# Design review of a nanobody against SarZ

The starting design was a 122-residue nanobody modelled against a largely helical surface of SarZ, an HTH-type transcriptional regulator from Dysgonomonas. All structures and binding effects here were computed, and only experiments could confirm them.

Target sequence, possibly a single domain of the protein: MTYNNQTILSSEFEKIVLKFGKIIIKNRKKILNQFDLSFTQFEILTAIFDSSNKGEDLIQIRLSDITLIDAMTVSTVLRCLQKKGLVKRERDEINTRILKITLSEQGELIYNQIICELEKVRINFHKGFDKILLLKLRLKLEQSLSKYYFI

Starting nanobody: QVQLQESGGGLVQAGGSLRLSCAASGTILSIGFTGWYRQAPGKERELVAGIFPNGRTKYADSVKGRFTISRDNAKNTVYLQMNSLKPEDTAVYYCAVIYYPPGRRGERETYWGQGTQVTVSS

Numbering runs sequentially along each chain, without an antibody scheme. All three binding loops met at target Leu109, which touched Phe33 from CDR1, Phe52 from CDR2, and Ile98 and Tyr100 from CDR3. CDR2 also lay against target Phe49, Glu108, Asn112 and Cys116, while the CDR3 backbone formed hydrogen bonds with target Gln113 and Gln34.

## Phenylalanine in place of Tyr100, methionine in place of Pro102

Binder Tyr100 rested on target Gln106, Leu109 and Ile110, and Pro102 touched target Gln34. The variant ranked better than the start and became the running best.

Phe100 kept the tyrosine's contacts and added packing against target Phe35 and Gln113, while Met102 reached target Gln34, Phe35 and Glu117. Nearby, binder Arg105 engaged target Gln34 and Asp36. Removing a hydroxyl and adding a flexible nonpolar side chain probably suited the hydrophobic surface around Phe35, though neither mutation was tested alone.

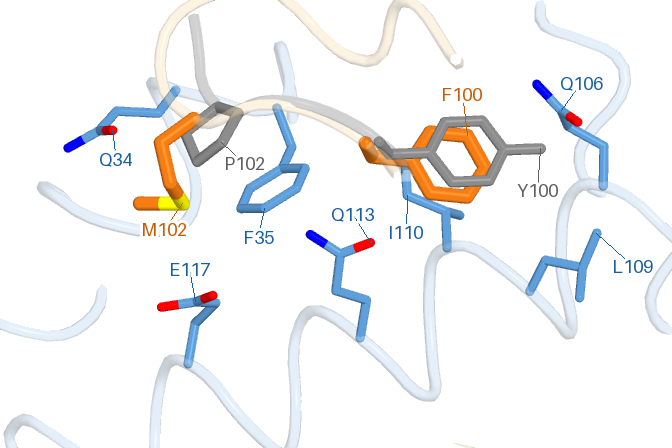
Phenylalanine in place of Tyr100 and methionine in place of Pro102, with old side chains gray, new ones orange, and target residues including Gln34, Phe35 and Leu109 blue. Throughout, dashed lines are the polar contacts of just the one model drawn; the text counts only contacts that most of the models share.

## Valine in place of Ile31, aspartate in place of Arg56

Binder Ile31 only grazed target Gln113, whereas Arg56 formed a salt bridge with target Glu108. Together, the mutations were predicted to diminish binding sharply.

No reliable bound arrangement emerged. Aspartate would have replaced a favorable charge pair with two neighboring acids, a plausible cause, although the valine may have contributed.

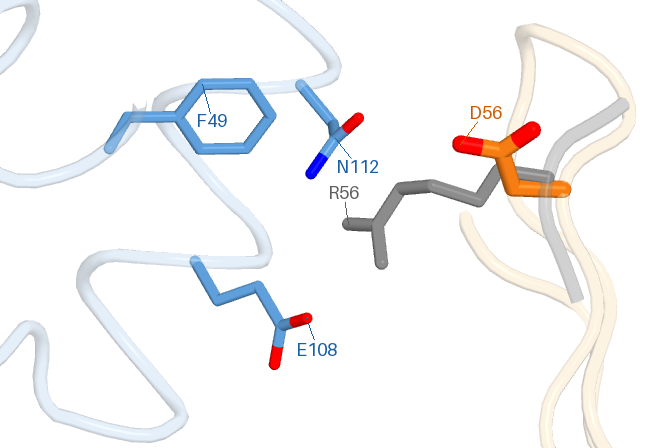
Aspartate in place of Arg56, with target Phe49, Glu108 and Asn112.

## Alanine in place of Asn54, valine in place of Gly106

Both binder residues made only light contact, Asn54 with target Asn112 and Cys116, and Gly106 with target Gln34, Phe35, Gln106 and Ile110. This variant ranked far worse than the running best.

It could not be placed confidently, leaving no contacts to interpret. Valine branches next to the backbone and may have strained the loop, while alanine offered little reach toward the target.

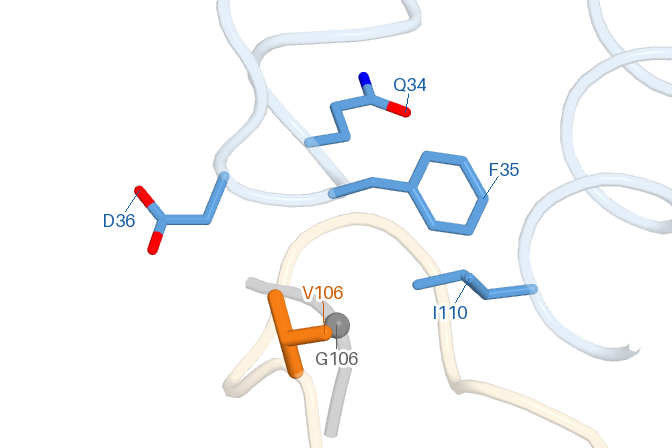
Valine in place of Gly106, with target Gln34, Phe35, Asp36 and Ile110.

## Lysine in place of Phe52, tyrosine in place of Phe100

Binder Phe52 lay across target Glu108, Leu109 and Asn112, and Phe100 sat among target Phe35, Gln106, Leu109, Ile110 and Gln113. In silico, the pair underperformed by a wide margin.

The complex had no dependable pose. Tyrosine had been accommodated at position 100 in the starting design, so suspicion fell mainly on lysine, which exchanged a broad ring for a flexible charged chain.

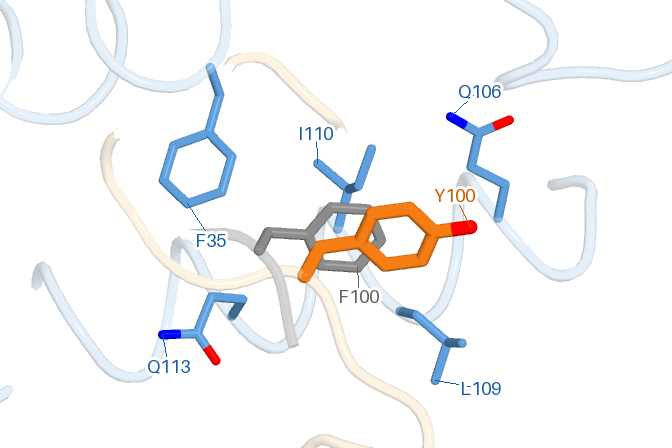
Tyrosine in place of Phe100, with target Phe35, Gln106, Leu109, Ile110 and Gln113.

## Aspartate in place of Phe33, glutamine in place of Phe100

Both binder rings touched target Leu109, and Phe100 also covered target Phe35 and Ile110. Replacing them was predicted to diminish binding greatly.

The nanobody's placement became uncertain. Polar groups are costly to bury without hydrogen-bond partners, and these two were probably poor covers for a hydrophobic patch.

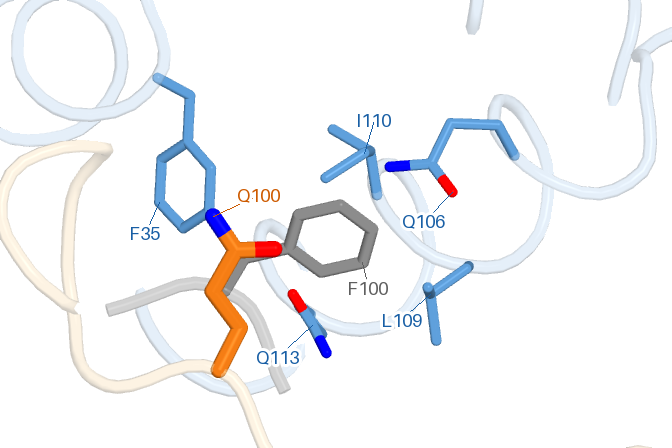
Glutamine in place of Phe100, among target residues including Phe35, Leu109 and Ile110.

## Aspartate in place of Ile31, tyrosine in place of Phe52

Binder Ile31 sat at the margin by target Gln113, while Phe52 pressed against target Glu108, Leu109 and Asn112. The resulting design ranked far worse.

No trustworthy pose was available to explain why. Tyrosine preserved the ring, so its added hydroxyl, the new charge in CDR1, or both may have been unfavorable.

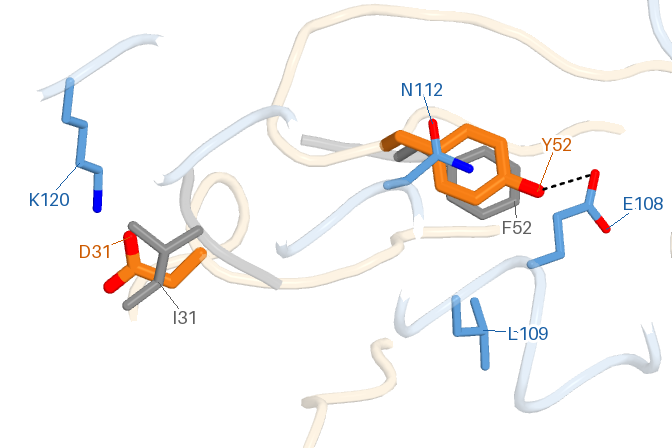
Tyrosine in place of Phe52 and aspartate in place of binder Ile31, with target Glu108, Leu109, Asn112 and Lys120.

## Alanine in place of Asn54, lysine in place of Phe100

Binder Asn54 skimmed target Asn112 and Cys116, whereas Phe100 was central to the patch formed by target Phe35, Leu109 and Ile110. The variant heavily underperformed the running best in silico.

It lacked a convincing bound position. A charge within that nonpolar patch seemed the likeliest cause, but alanine at 54 had now appeared in two large losses and could not be cleared.

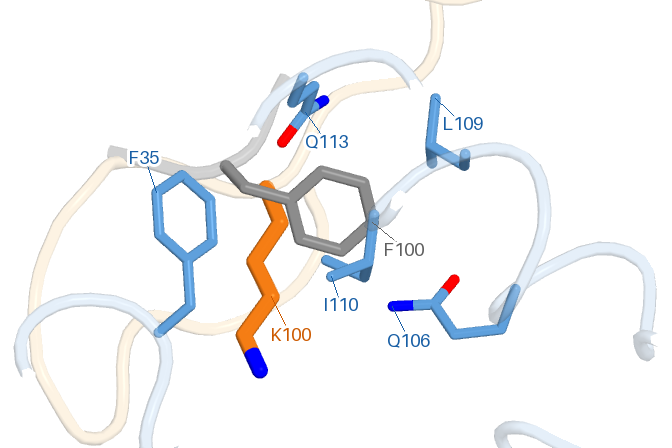
Lysine in place of Phe100, with target Phe35, Gln106, Leu109, Ile110 and Gln113.

## Arginine in place of Asn54, asparagine in place of Gly106

Binder Asn54 lay loosely beside target Asn112 and Cys116, as Gly106 did beside target Phe35 and Ile110. With these larger polar residues, the nanobody ranked much worse.

Its docking was too uncertain to yield contacts. Both positions had nonpolar target residues nearby, which may have offered little compensation for stripping water from arginine or asparagine.

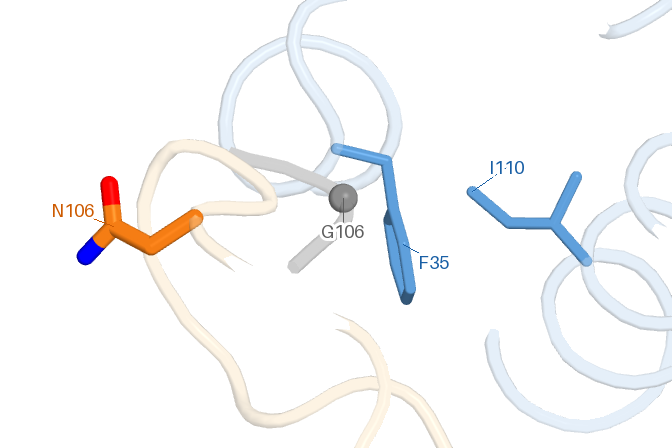
Asparagine in place of Gly106, with the variant superimposed on the earlier design's pose beside target Phe35 and Ile110.

## Tyrosine in place of Phe33, leucine in place of Ile98

Binder Phe33 and Ile98 both leaned on target Leu109. These chemically conservative mutations were predicted to diminish binding severely.

No well-defined complex resulted. The fit around Leu109 may have been too close for an extra hydroxyl or a shifted branch point, but the two effects could not be separated.

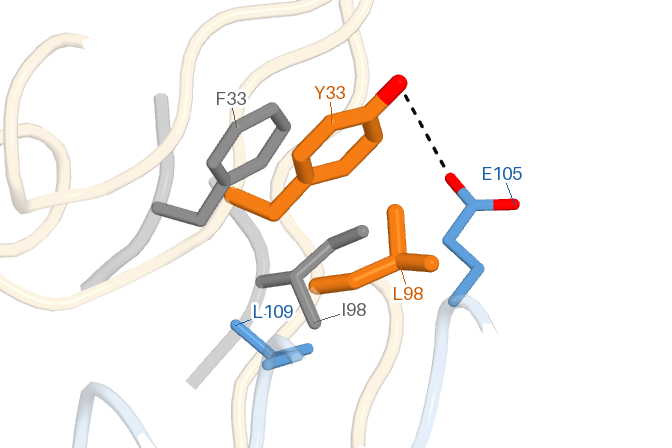
Tyrosine in place of Phe33 and leucine in place of Ile98, with target Glu105 and Leu109.

## Valine in place of Ile98, methionine in place of Arg108

Binder Ile98 contacted target Leu109, and binder Arg108 made a hydrogen bond to target Gln106. This combination underperformed in silico and was not retained.

Val98 still touched Leu109, while Met108 lay against Gln106 without the hydrogen bond. Elsewhere, new polar contacts appeared, but packing was lost between binder Pro53 and target Cys116, and between binder Arg105 and target Asp36. The missing bond and reduced packing may have outweighed the gains.

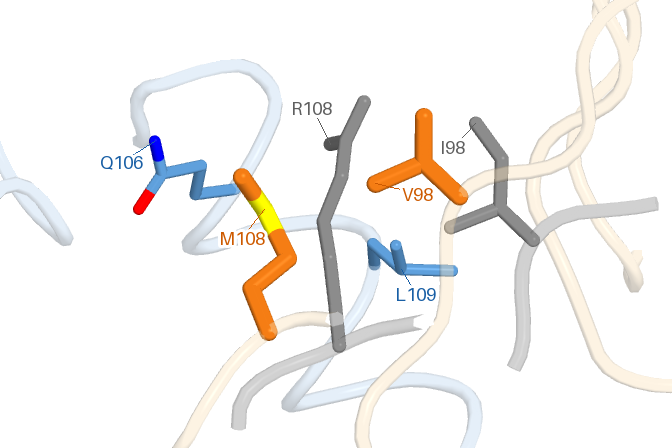
Methionine in place of Arg108 and valine in place of Ile98, with target Gln106 and Leu109.

## Threonine in place of Ile31, glycine in place of Arg105

Binder Ile31 scarcely reached target Gln113. Binder Arg105 formed a salt bridge with target Asp36 and a hydrogen bond between its backbone and that of target Gln34. The mutations were predicted to boost binding, and both passed into the running best.

Thr31 remained peripheral, near target Gln113 and Lys120. Gly105 gave up the salt bridge but kept the backbone bond, and binder Gly103 regained a backbone-to-backbone bond with Gln34 seen in the starting design. Glycine's flexibility may have let the loop settle more favorably, although threonine's share was unknown.

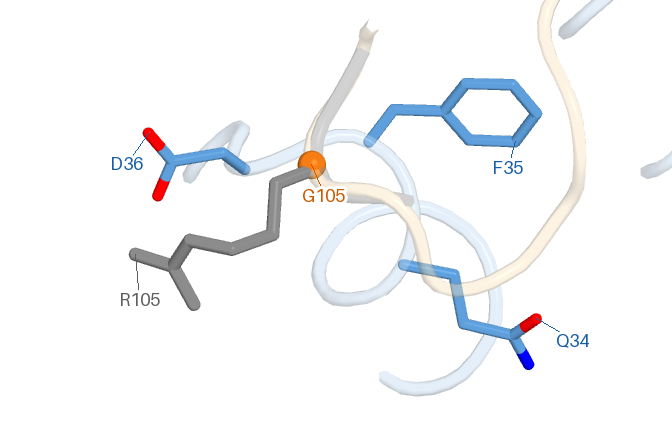
Glycine in place of Arg105, with target Gln34, Phe35 and Asp36.

## Leucine in place of Phe52, asparagine in place of Gly103

In the running best, Phe52 touched target Glu108 and Asn112, and Gly103 was hydrogen-bonded to target Gln34. The variant ranked far worse.

Leu52 kept Asn112 but lost Glu108. Asn103 packed against Gln34 and preserved the bond between backbones, but another hydrogen bond there disappeared, as did a contact between binder Met102 and the target's Ile31. Leucine may have covered the helix less well than a flat ring, and asparagine may have disturbed the CDR3 turn.

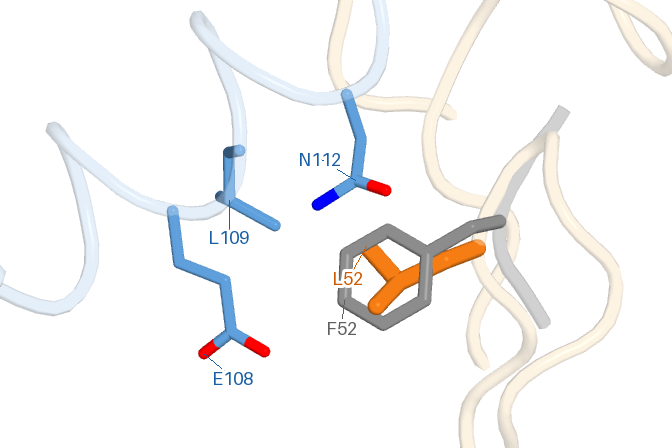
Leucine in place of Phe52, with target Glu108, Leu109 and Asn112.

## Serine in place of Gly105, asparagine in place of Gly106

Binder Gly105 bonded to the backbone of target Gln34, and Gly106 brushed target Gln34, Phe35, Gln106 and Ile110. Against the running best, this design underperformed in silico.

Ser105 gained a hydrogen bond to target Asp36, and Asn106 a backbone hydrogen bond to target Gln106. However, position 105 lost its bond to Gln34, binder Gly103 lost part of its bonding there, and binder Phe100 came off target Phe35. The new polar contacts apparently did not repay the disturbance to the loop.

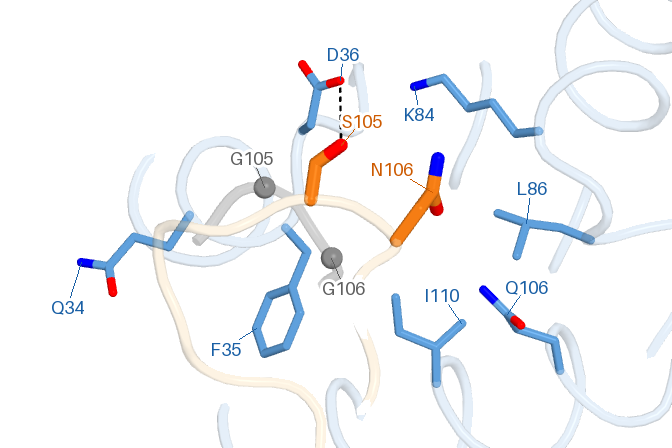
Serine in place of Gly105 and asparagine in place of Gly106, with target residues including Gln34, Phe35, Asp36 and Gln106.

## Leucine in place of Asn54, leucine in place of Gly106

Binder Asn54 made only glancing contact with target Asn112, and Gly106 remained loosely associated with the surface around target Ile110. The double leucine variant outperformed the running best in silico and replaced it.

Leu54 packed against target Phe49, Asn112 and Ile115, with a backbone hydrogen bond to Asn112. Leu106 reached target Lys84, Leu86 and Ile110. This added nonpolar contact probably outweighed losses that included a salt bridge from binder Lys58 to target Glu108. Leucine may have combined the reach that alanine and valine lacked with the hydrophobicity that arginine and asparagine lacked, though neither position was isolated.

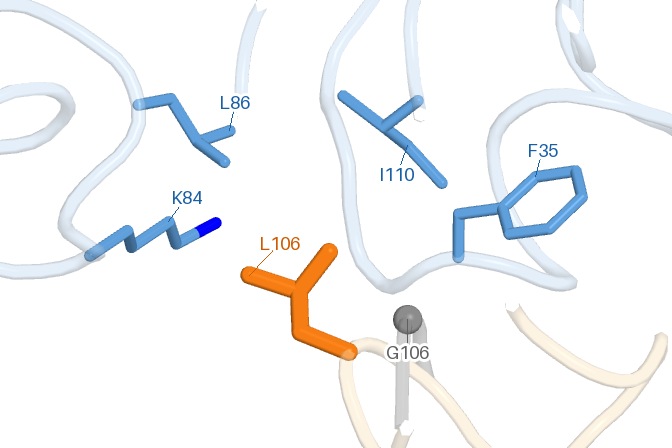
Leucine in place of Gly106, with target Phe35, Lys84, Leu86 and Ile110.

## Threonine in place of Ile98, valine in place of Pro101

Binder Ile98 rested against target Leu109, while Pro101 hardly met target Phe35. The variant ranked about the same, so the running best was kept.

Thr98 made only faint contact with Leu109, as did Val101 with target Gln34. Binder Lys58 and Arg108 gained packing against target Glu105 and Gln106, respectively, while binder Thr31 drew back from target Gln113. These small gains and losses may have cancelled.

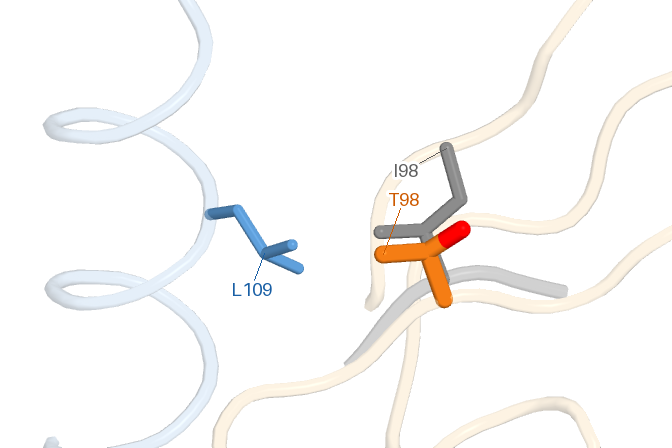
Threonine in place of Ile98, with target Leu109.

## The resulting design and what the predictions favor

The overall best design carried Thr31, Leu54, Phe100, Met102, Gly105 and Leu106. It ranked far better than the start, with moderate confidence in its predicted interface.

Final nanobody: QVQLQESGGGLVQAGGSLRLSCAASGTILSTGFTGWYRQAPGKERELVAGIFPLGRTKYADSVKGRFTISRDNAKNTVYLQMNSLKPEDTAVYYCAVIYFPMGRGLERETYWGQGTQVTVSS

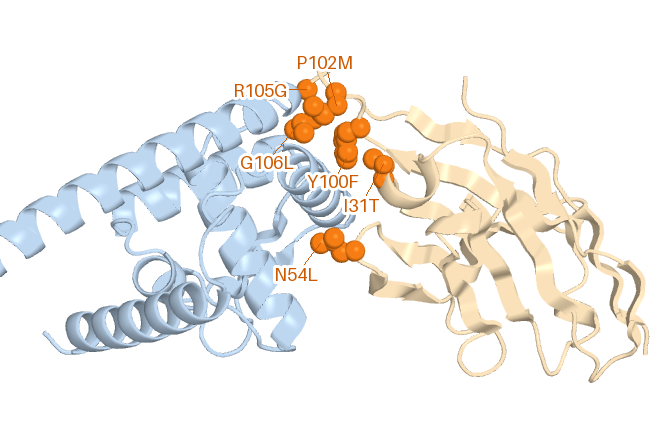
The whole final complex, with the target pale blue, the binder pale orange, and side chains that differ from the start as orange spheres.

The predictions favor a hydrophobic center over target Leu109, Ile110 and Phe35, supplied by phenylalanines at binder positions 33, 52 and 100. Isoleucine at 98 supports it, although threonine was tolerated in one pairing. Around that center, they favor nonpolar side chains with enough reach: methionine at 102 toward target Phe35, leucine at 54 toward target Phe49 and Ile115, and leucine at 106 toward target Leu86 and Ile110.

The favored polar contacts are backbone hydrogen bonds from binder glycines 103 and 105 to target Gln34 and from Phe100 to target Gln113, along with salt bridges from binder Arg56 and Lys58 to target Glu108 and Glu105. The predictions argue against charged or polar replacements for the central rings, an acid at binder position 56, and side chains that gain contacts at the expense of the backbone bonds to Gln34. Because every variant changed two residues, each preference for a single position remains an inference.